# Changing a nanobody against a DUF1905 domain-containing protein

The target, a DUF1905 domain-containing protein from Actinomycetota: MVTKFKGVMIEWRGPSPFYFVPIPEGPSKKIKAMAAQLSYGWGVIPVLGKIGKTDFSTALIPKDGLYYLPIKNAVRFAEKLEVGSEVSVSISVGS

The starting nanobody, numbered sequentially along its chain: QVQLVESGGGLVQPGGSLRLSCAASGFTIDDYVMAWFRQAPGKEREGVSWLLSGLNTTTYVDSVKDRFTISRHNANNTVYLQMNMLKPEDTAIYYCAAISNDNLGRRGGDFDYWGQGTQVTVSS

Here is the predicted structure of the unmutated complex.
């Protein structure tokens, strides 16, 4: 399944920052409906993603009824992403 | 050099409790997904619980929900697994594991680092 969406990149301010794009409610519900077939068996869902020209792999993190897409440093630097900026994302869930 | 050291295992009666610790060195647990796995005799290793500090979120395999709690103490770079209402089925070697954000989604569930494991035995 391929899903495209836009989201605003956020920073979680722990001792070390993490960067995420929250997946909107609609796409998150679609992904949740497939979760039993796609997860590692404990709630995270592996995905292939694309932002701009950069392909990457990661896993979706469930939180508060949505899925959150982690943004790796390599992707953030390659696409010059800034916290607070809207990001257009394509993800492939399930091979 | 990265190291994960589990402790707190032992022999306990059914219904009892244990707290496992996983002390990490060589990296900061805040930058990783920290997880507990277990392997019972003759069975495949299975995931038990994980923690992502960045979103302060946790999850558990269904068989341990409401009985086990994963937590962290950042000042000593340690992750804990509080295990309550222990059953004989919980008997296993428990492993601490860590995977970086950059390696999430890796096929096969391979984590970057593993501890040596600590034995938990639940028996009368």
């Amino acid at each position: 399944m391929v899903t495209k969406f836009k989201g605003v990149m956020i920073e979680w301010r722990g001792p070390s920052p993490f960067y995420f794009v929250p997946i909107p409610e609609g796409p998150s519900k679609k992904i949740k409906a497939m979760a039993a077939q796609l997860s590692y068996g404990w709630g995270v869902i592996p995905v292939l993603g694309k932002i701009g020209k950069t392909d990457f792999s990661t896993a979706l993190i469930p939180k508060d009824g949505l899925y959150y897409l982690p943004i790796k440093n390599a992707v953030r630097f390659a696409e010059k992403l800034e916290v607070g900026s809207e990001v257009s994302v394509s993800i492939s869930v399930g091979s | 050099q990265v190291q994960l050291v589990e402790s707190g295992g032992g022999l306990v009666q059914p219904g009892g409790s244990l707290r496992l610790s996983c002390a990490a060195s060589g990296f900061t647990i805040d930058d990783y997904v920290m997880a507990w796995f277990r392997q019972a005799p003759g069975k495949e290793r299975e995931g038990v619980s994980w923690l992502l500090s960045g979103l302060n979120t946790t999850t558990y395999v269904d068989s341990v929900k409401d009985r086990f709690t994963i937590s962290r103490h950042n000042a000593n770079n340690t992750v804990y697994l509080q295990m309550n209402m222990l059953k004989p089925e919980d008997t296993a070697i428990y492993y601490c594991a860590a995977i970086s954000n950059d390696n999430l989604g890796r096929r096969g569930g391979d984590f970057d680092y593993w501890g040596q494991g600590t034995q938990v035995t639940v028996s009368s």

All structures and binding outcomes here are computational predictions, and none has been measured.

1. A35F/N101F/G105I was predicted to bind worse than the starting design, which remained the baseline. In CDR1, Ala35 had rested against target Trp42, while Asn101 and Gly105 in CDR3 only grazed the target. The larger side chains may have crowded the interface, but no reliable pose emerged to show where.

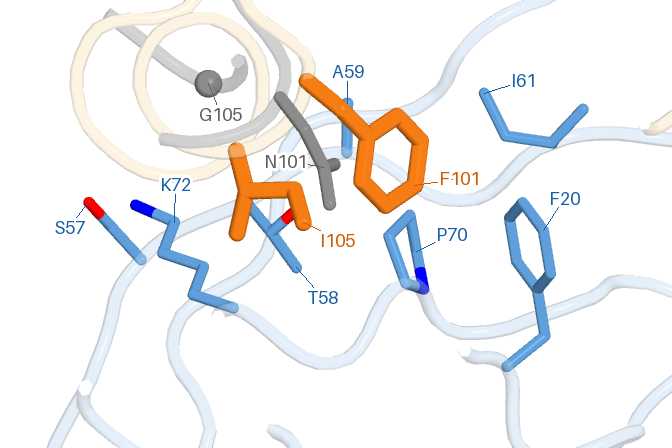
G105I and N101F, laid onto the baseline pose near target Thr58, Ala59, Pro70 and Lys72, with old side chains gray, new ones orange and target residues blue. Throughout, dashed lines are the polar contacts of just the one model drawn; the text follows the consensus of the predictions, so the two can differ.

2. L52F was expected to be a stronger binder and became the baseline. Both leucine and phenylalanine at this CDR2 position packed against target Phe20 and Ile61. The broader aromatic ring probably covered this hydrophobic patch more fully.

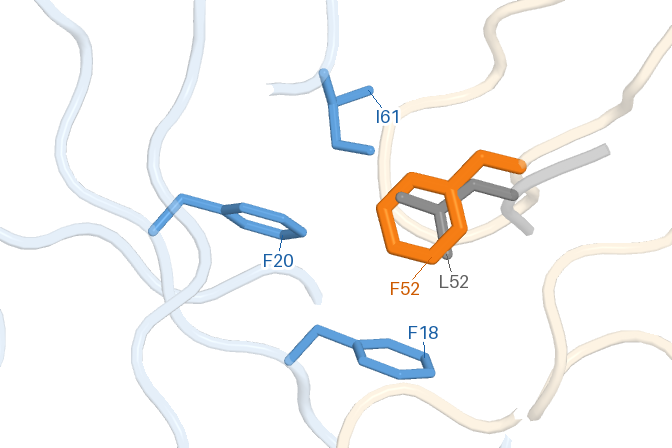
L52F beside target Phe18, Phe20 and Ile61.

3. L104V was predicted to bind worse and was dropped. In CDR3, Leu104 had lightly brushed target residues including Thr58, Ala59 and Pro70. Valine packed on Ala59 and formed a backbone hydrogen bond to target Lys72, so the contacts did not explain the decline.

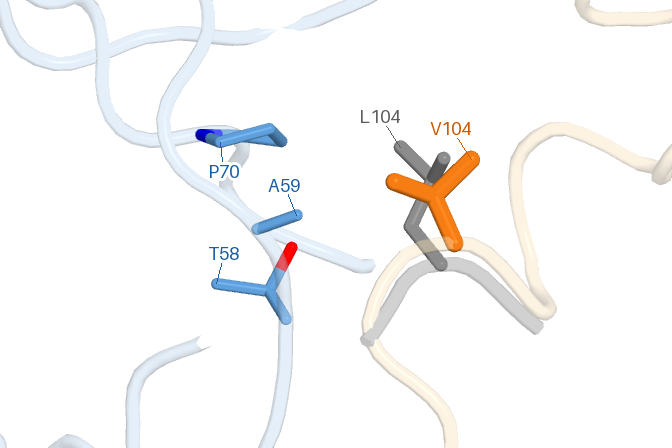
L104V near target Thr58, Ala59 and Pro70.

4. D30N/F52D/S53D was predicted to bind far worse and was discarded. Asp30 in CDR1 had leaned on target Pro15, Phe52 on target Phe20 and Ile61, and Ser53 had just reached target Trp12. The candidate had no dependable pose. Placing carboxylates beside a hydrophobic patch was a plausible cause, though no change was isolated.

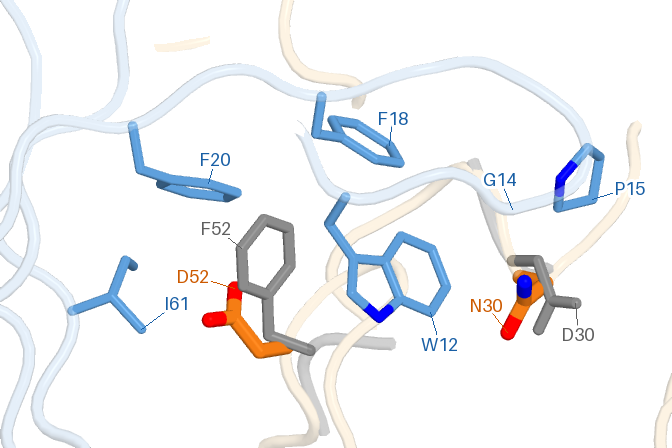
F52D and D30N, laid onto the baseline pose near target Pro15, Phe20 and Ile61.

5. D30E/G54M/L55F was expected to be a stronger binder and became the baseline. Glu30 kept the contact with target Pro15. In CDR2, Met54 traded glycine's backbone hydrogen bond to target Trp12 for packing on Phe18, Phe20, Ile61 and Pro70. Phe55 lost a backbone hydrogen bond to target Lys63 but added Trp12 to leucine's packing partners, Phe20, Ile61, Lys63 and Tyr68. Burying more nonpolar surface may have outweighed the lost bonds.

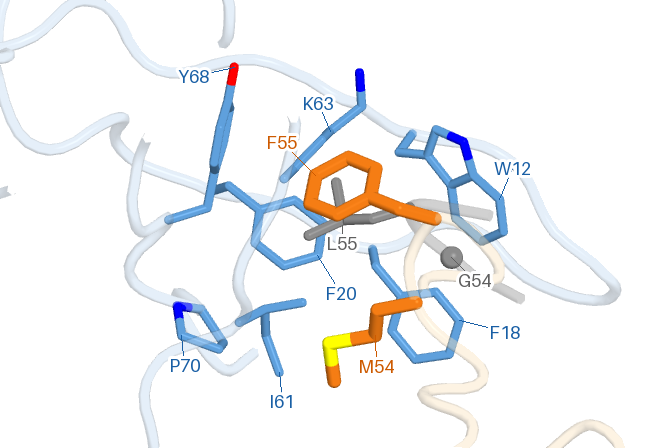
L55F and G54M among target Trp12, Phe18, Phe20, Ile61 and Tyr68.

6. L104I/R106G/G108P, all in CDR3, was predicted to bind far better and became the baseline. Ile104 packed on target Ala59 and Pro70, giving up leucine's contacts with Thr58 and Lys72. Arg106 had hardly reached the target, whereas Gly106 formed a backbone hydrogen bond to target Trp42. Pro108 made no lasting contact but may have stiffened the loop. Binder Asp102 also exchanged its backbone bond to target Lys72 for packing there and a hydrogen bond to the Asn73 backbone. A better-seated loop was a possible explanation.

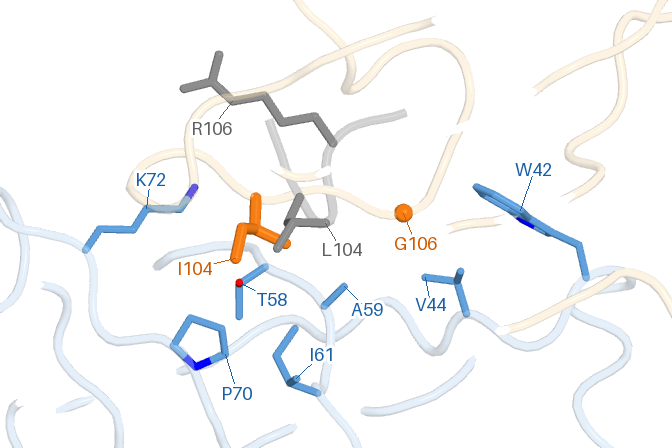
L104I and R106G near target Trp42, Ala59, Pro70 and Lys72.

7. For F111L, the prediction was much weaker binding, and the baseline stood. Phe111 in CDR3 had packed on target Trp42, but leucine made no steady contact. The pose shifted, and binder Ala35 also lost Trp42. The aromatic ring probably helped anchor the nanobody around this tryptophan.

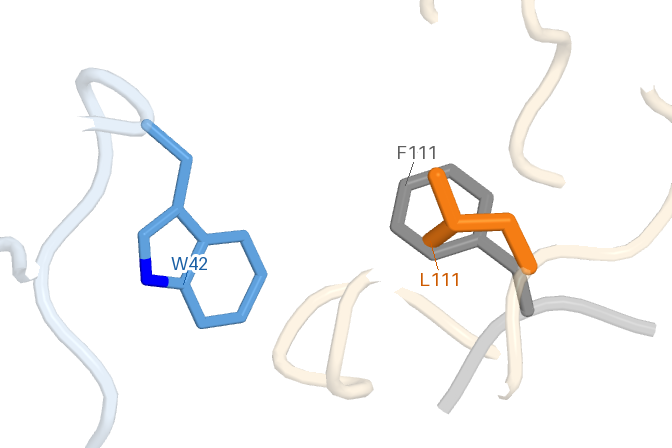
F111L beside target Trp42.

8. T57V/N103Q/I104N was predicted to bind about as well as the baseline and was not kept. In CDR2, Val57 lost threonine's hydrogen bond to the target Pro62 backbone but packed on Ile61 and Pro62. Gln103 remained peripheral. Asn104 replaced nonpolar packing with hydrogen bonds to target Thr58 and the Ala59 backbone, while binder Asp31 lost its bonds to target Ser16. Gains and losses may have cancelled.

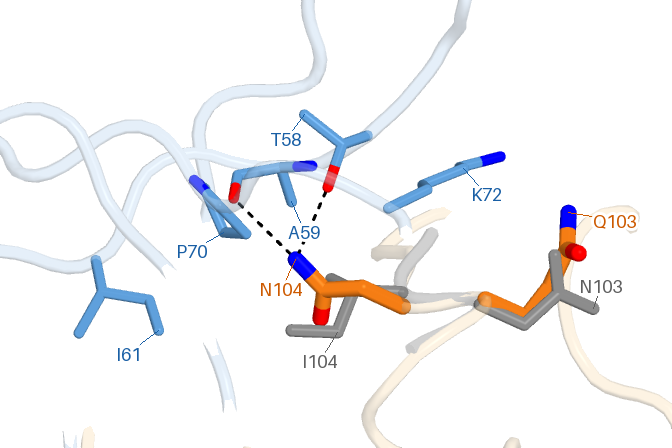
I104N and N103Q near target Thr58, Ala59, Pro70 and Lys72.

9. E30D/A35L/N103S was expected to be a far weaker binder and was set aside. Glu30 had touched target Pro15, Ala35 had touched target Trp42, and Asn103 had skimmed target Lys72. No reliable pose emerged. Since earlier baselines had accommodated Asp30, the larger residue at 35 was a likelier suspect.

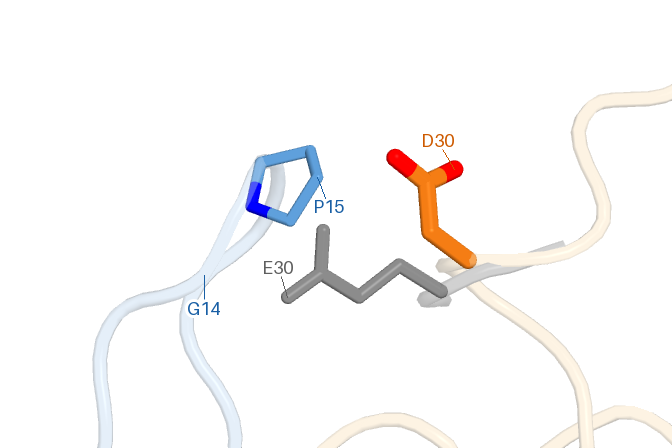
E30D near target Gly14 and Pro15.

10. F52Y/F55L/R107E was predicted to bind worse and was not adopted. Tyr52 hydrogen-bonded to the target Gly43 backbone but left Phe20. Leu55 kept phenylalanine's partners and regained the backbone bond to target Lys63. In CDR3, Glu107 lost arginine's packing on target Pro46. The pose shifted, and the new hydrogen bonds apparently did not repay the lost packing.

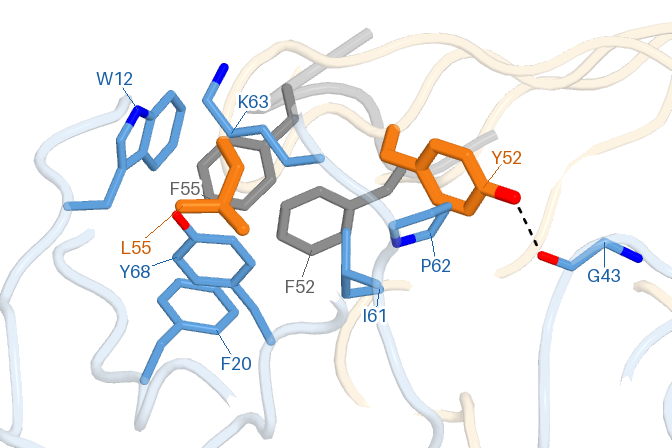
F55L and F52Y among target Trp12, Phe20, Gly43, Ile61 and Lys63.

11. D102R was expected to be a weaker binder, leaving the baseline in place. In CDR3, Asp102 had packed on target Phe18, Lys72 and Asn73 and hydrogen-bonded to the Asn73 backbone. Arginine kept only Phe18. Its long, positive side chain probably suited neither that short-range bond nor the neighboring lysine.

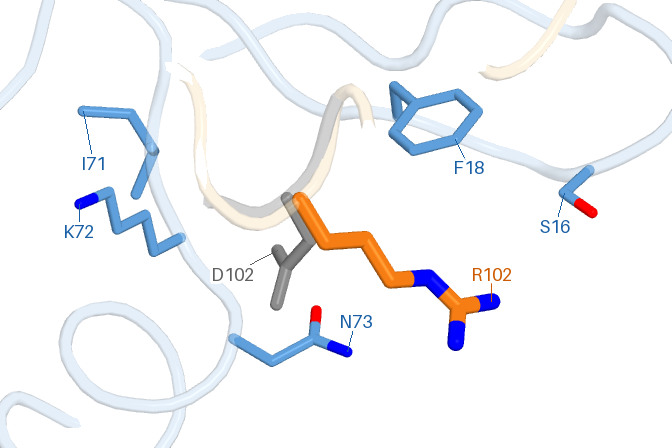
D102R near target Phe18, Lys72 and Asn73.

12. F55A/D102W/G106V was predicted to bind far worse and was dropped. Ala55 formed a backbone bond to target Lys63 but retained packing only on Trp12. Trp102 touched only target Phe18. Val106 packed on target Val44 and Pro46 but lost glycine's bond to Trp42. Any of these losses could have contributed.

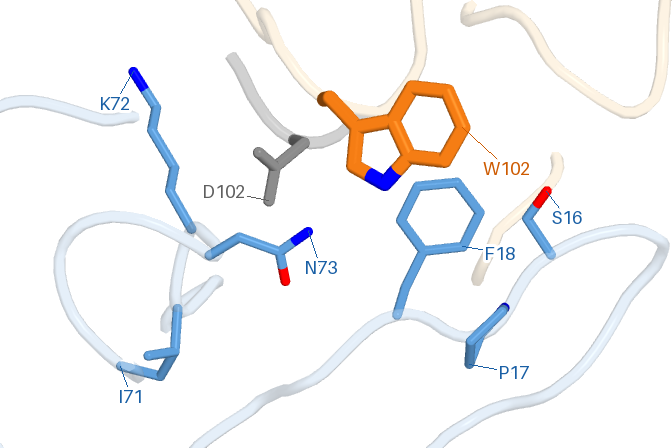
D102W near target Phe18, Lys72 and Asn73.

13. With D102K/I104F/R107Y, binding was predicted to be far worse, and the baseline held. Lys102 lost target Lys72 and Asn73, as arginine had. Phe104 left target Pro70 but reached Val44 and Ile61 and made backbone bonds to Thr58 and Lys72. Tyr107 preserved the packing on target Pro46. The added contacts seemingly could not offset the losses.

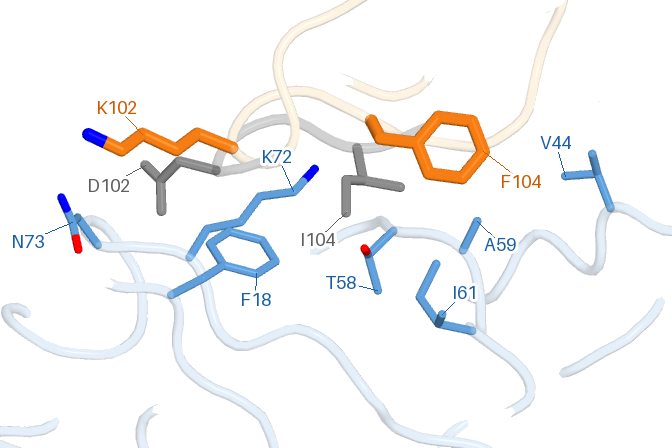
I104F and D102K near target Val44, Ala59, Ile61, Lys72 and Asn73.

14. W50T/N101T/F111I was expected to be a much weaker binder and was discarded. In CDR2, Trp50 had spanned target Trp42, Val44 and Ile61. Threonine reached only Trp42, hydrogen-bonding to its backbone. Thr101 still touched target Phe18 and Ile111 still touched Trp42, but the pose moved. Removing both aromatic side chains probably loosened the fit.

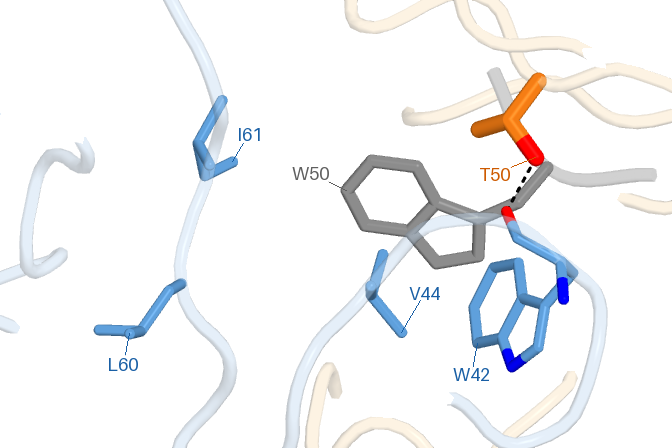
W50T beside target Trp42, Val44 and Ile61.

15. I104S was predicted to bind worse and was not kept. Serine made a backbone hydrogen bond to target Thr58 but lost isoleucine's packing on Ala59 and Pro70. Since valine had also fared worse while the candidate with asparagine held level, side-chain reach may have mattered more than polarity.

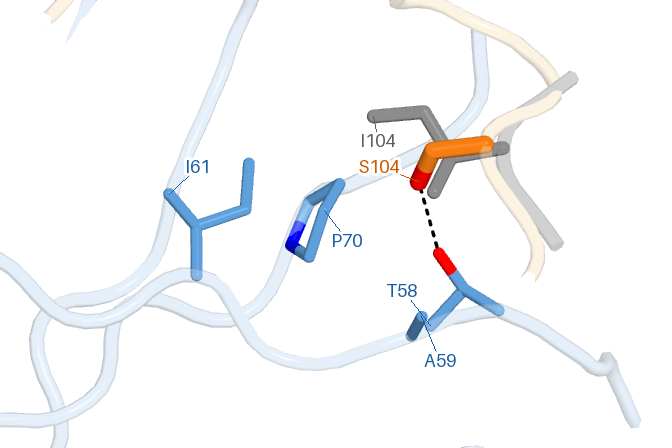
I104S near target Thr58, Ala59 and Pro70.

16. A35R was predicted to bind far worse and was set aside. Arginine touched target Trp42 as alanine had, but binder Trp50 lost its packing there and binder Thr59 lost its hydrogen bond to the Trp42 backbone. Together with the phenylalanine and leucine candidates, this suggested that position 35 had little spare room.

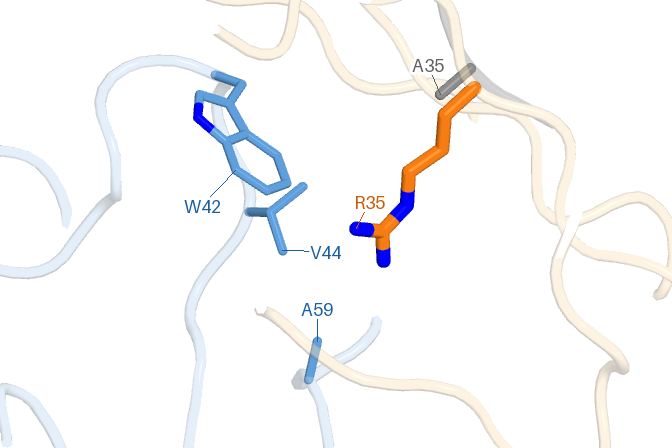
A35R beside target Trp42, Val44 and Ala59.

17. D102N was expected to bind about equally well, and the baseline was retained. Asparagine gave up packing on target Phe18 and Lys72 but kept both the contact with Asn73 and the bond to its backbone. A short hydrogen-bonding side chain thus seemed more important than negative charge.

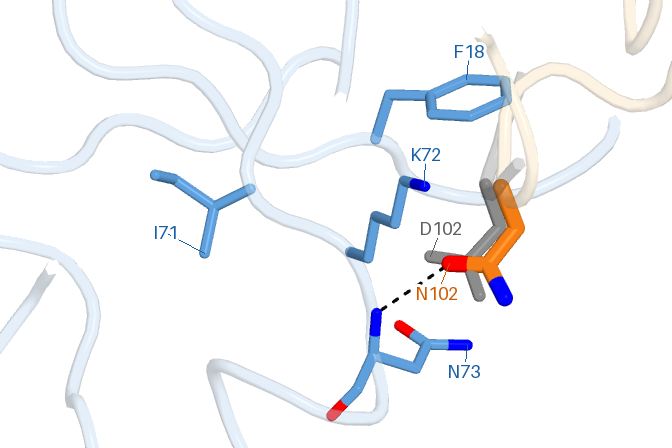
D102N near target Phe18, Lys72 and Asn73.

18. E30F/T57V/D102I was expected to be a far weaker binder and was dropped. Phe30 added target Gly14 to the Pro15 contact, and Val57 again lost the bond to the target Pro62 backbone. Ile102 only brushed target Phe18 and Lys72. Its nonpolar side chain could not hydrogen-bond to Asn73, a plausible contributor to the decline.

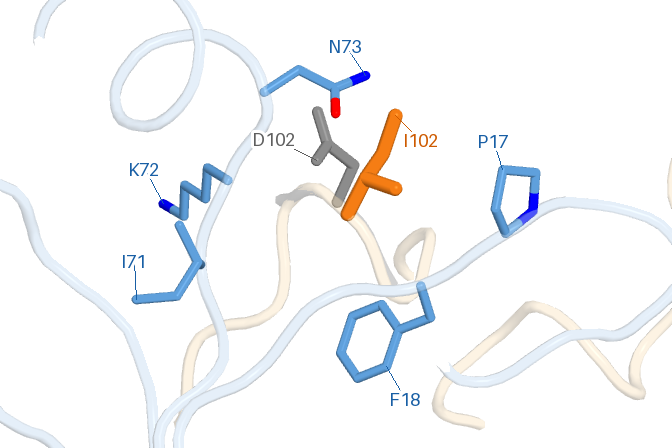
D102I near target Phe18, Lys72 and Asn73.

19. E30P/F55P/D102F was predicted to bind far worse and was not adopted. Pro30 still touched target Pro15, but Pro55 lost target Ile61 and Tyr68, and Phe102 kept only target Phe18. Thinner CDR2 packing and the missing Asn73 bond probably both counted.

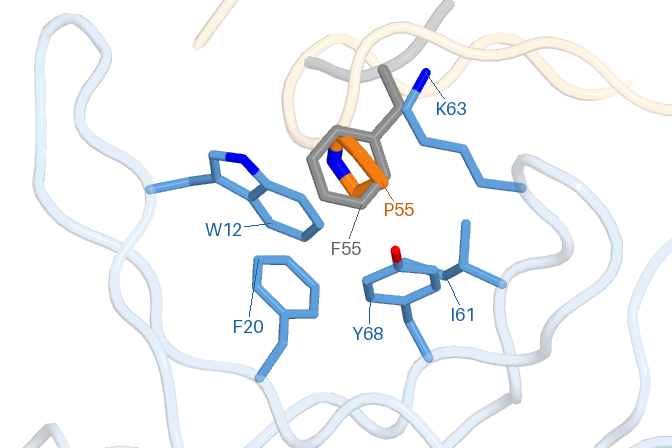
F55P among target Trp12, Phe20, Ile61, Lys63 and Tyr68.

The best design was candidate 6, carrying D30E/L52F/G54M/L55F/L104I/R106G/G108P. It was predicted to bind far better than the start, with moderate confidence in its modelled interface.

Its sequence: QVQLVESGGGLVQPGGSLRLSCAASGFTIEDYVMAWFRQAPGKEREGVSWLFSMFNTTTYVDSVKDRFTISRHNANNTVYLQMNMLKPEDTAIYYCAAISNDNIGGRPGDFDYWGQGTQVTVSS

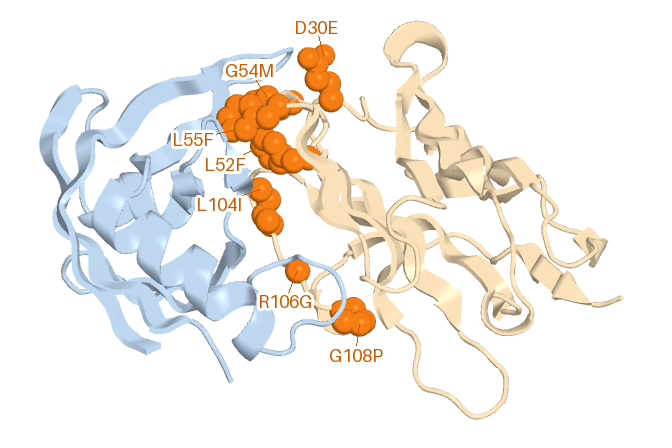
The final complex, with the target pale blue, the binder pale orange and side chains that differ from the start as orange spheres.

The predictions favored a close fit around target Trp42, with aromatic binder residues at Phe37, Trp50 and Phe111, a small Ala35, and hydrogen bonds from Thr59 and the Gly106 backbone. They also favored large nonpolar CDR2 side chains, Phe52, Met54 and Phe55, over the target patch of Trp12, Phe18, Phe20, Ile61 and Tyr68. Of these, only Phe52 was tested alone.

In CDR3, the predictions favored aspartate or asparagine at 102 to bond with the target Asn73 backbone, and a medium-sized residue such as isoleucine at 104 against target Ala59 and Pro70. They argued against enlarging 35, replacing the ring at 111, shortening 104, or putting positive or bulky hydrophobic residues at 102. Less directly, they disfavored negative charge at 52 and small side chains at 50 and 55.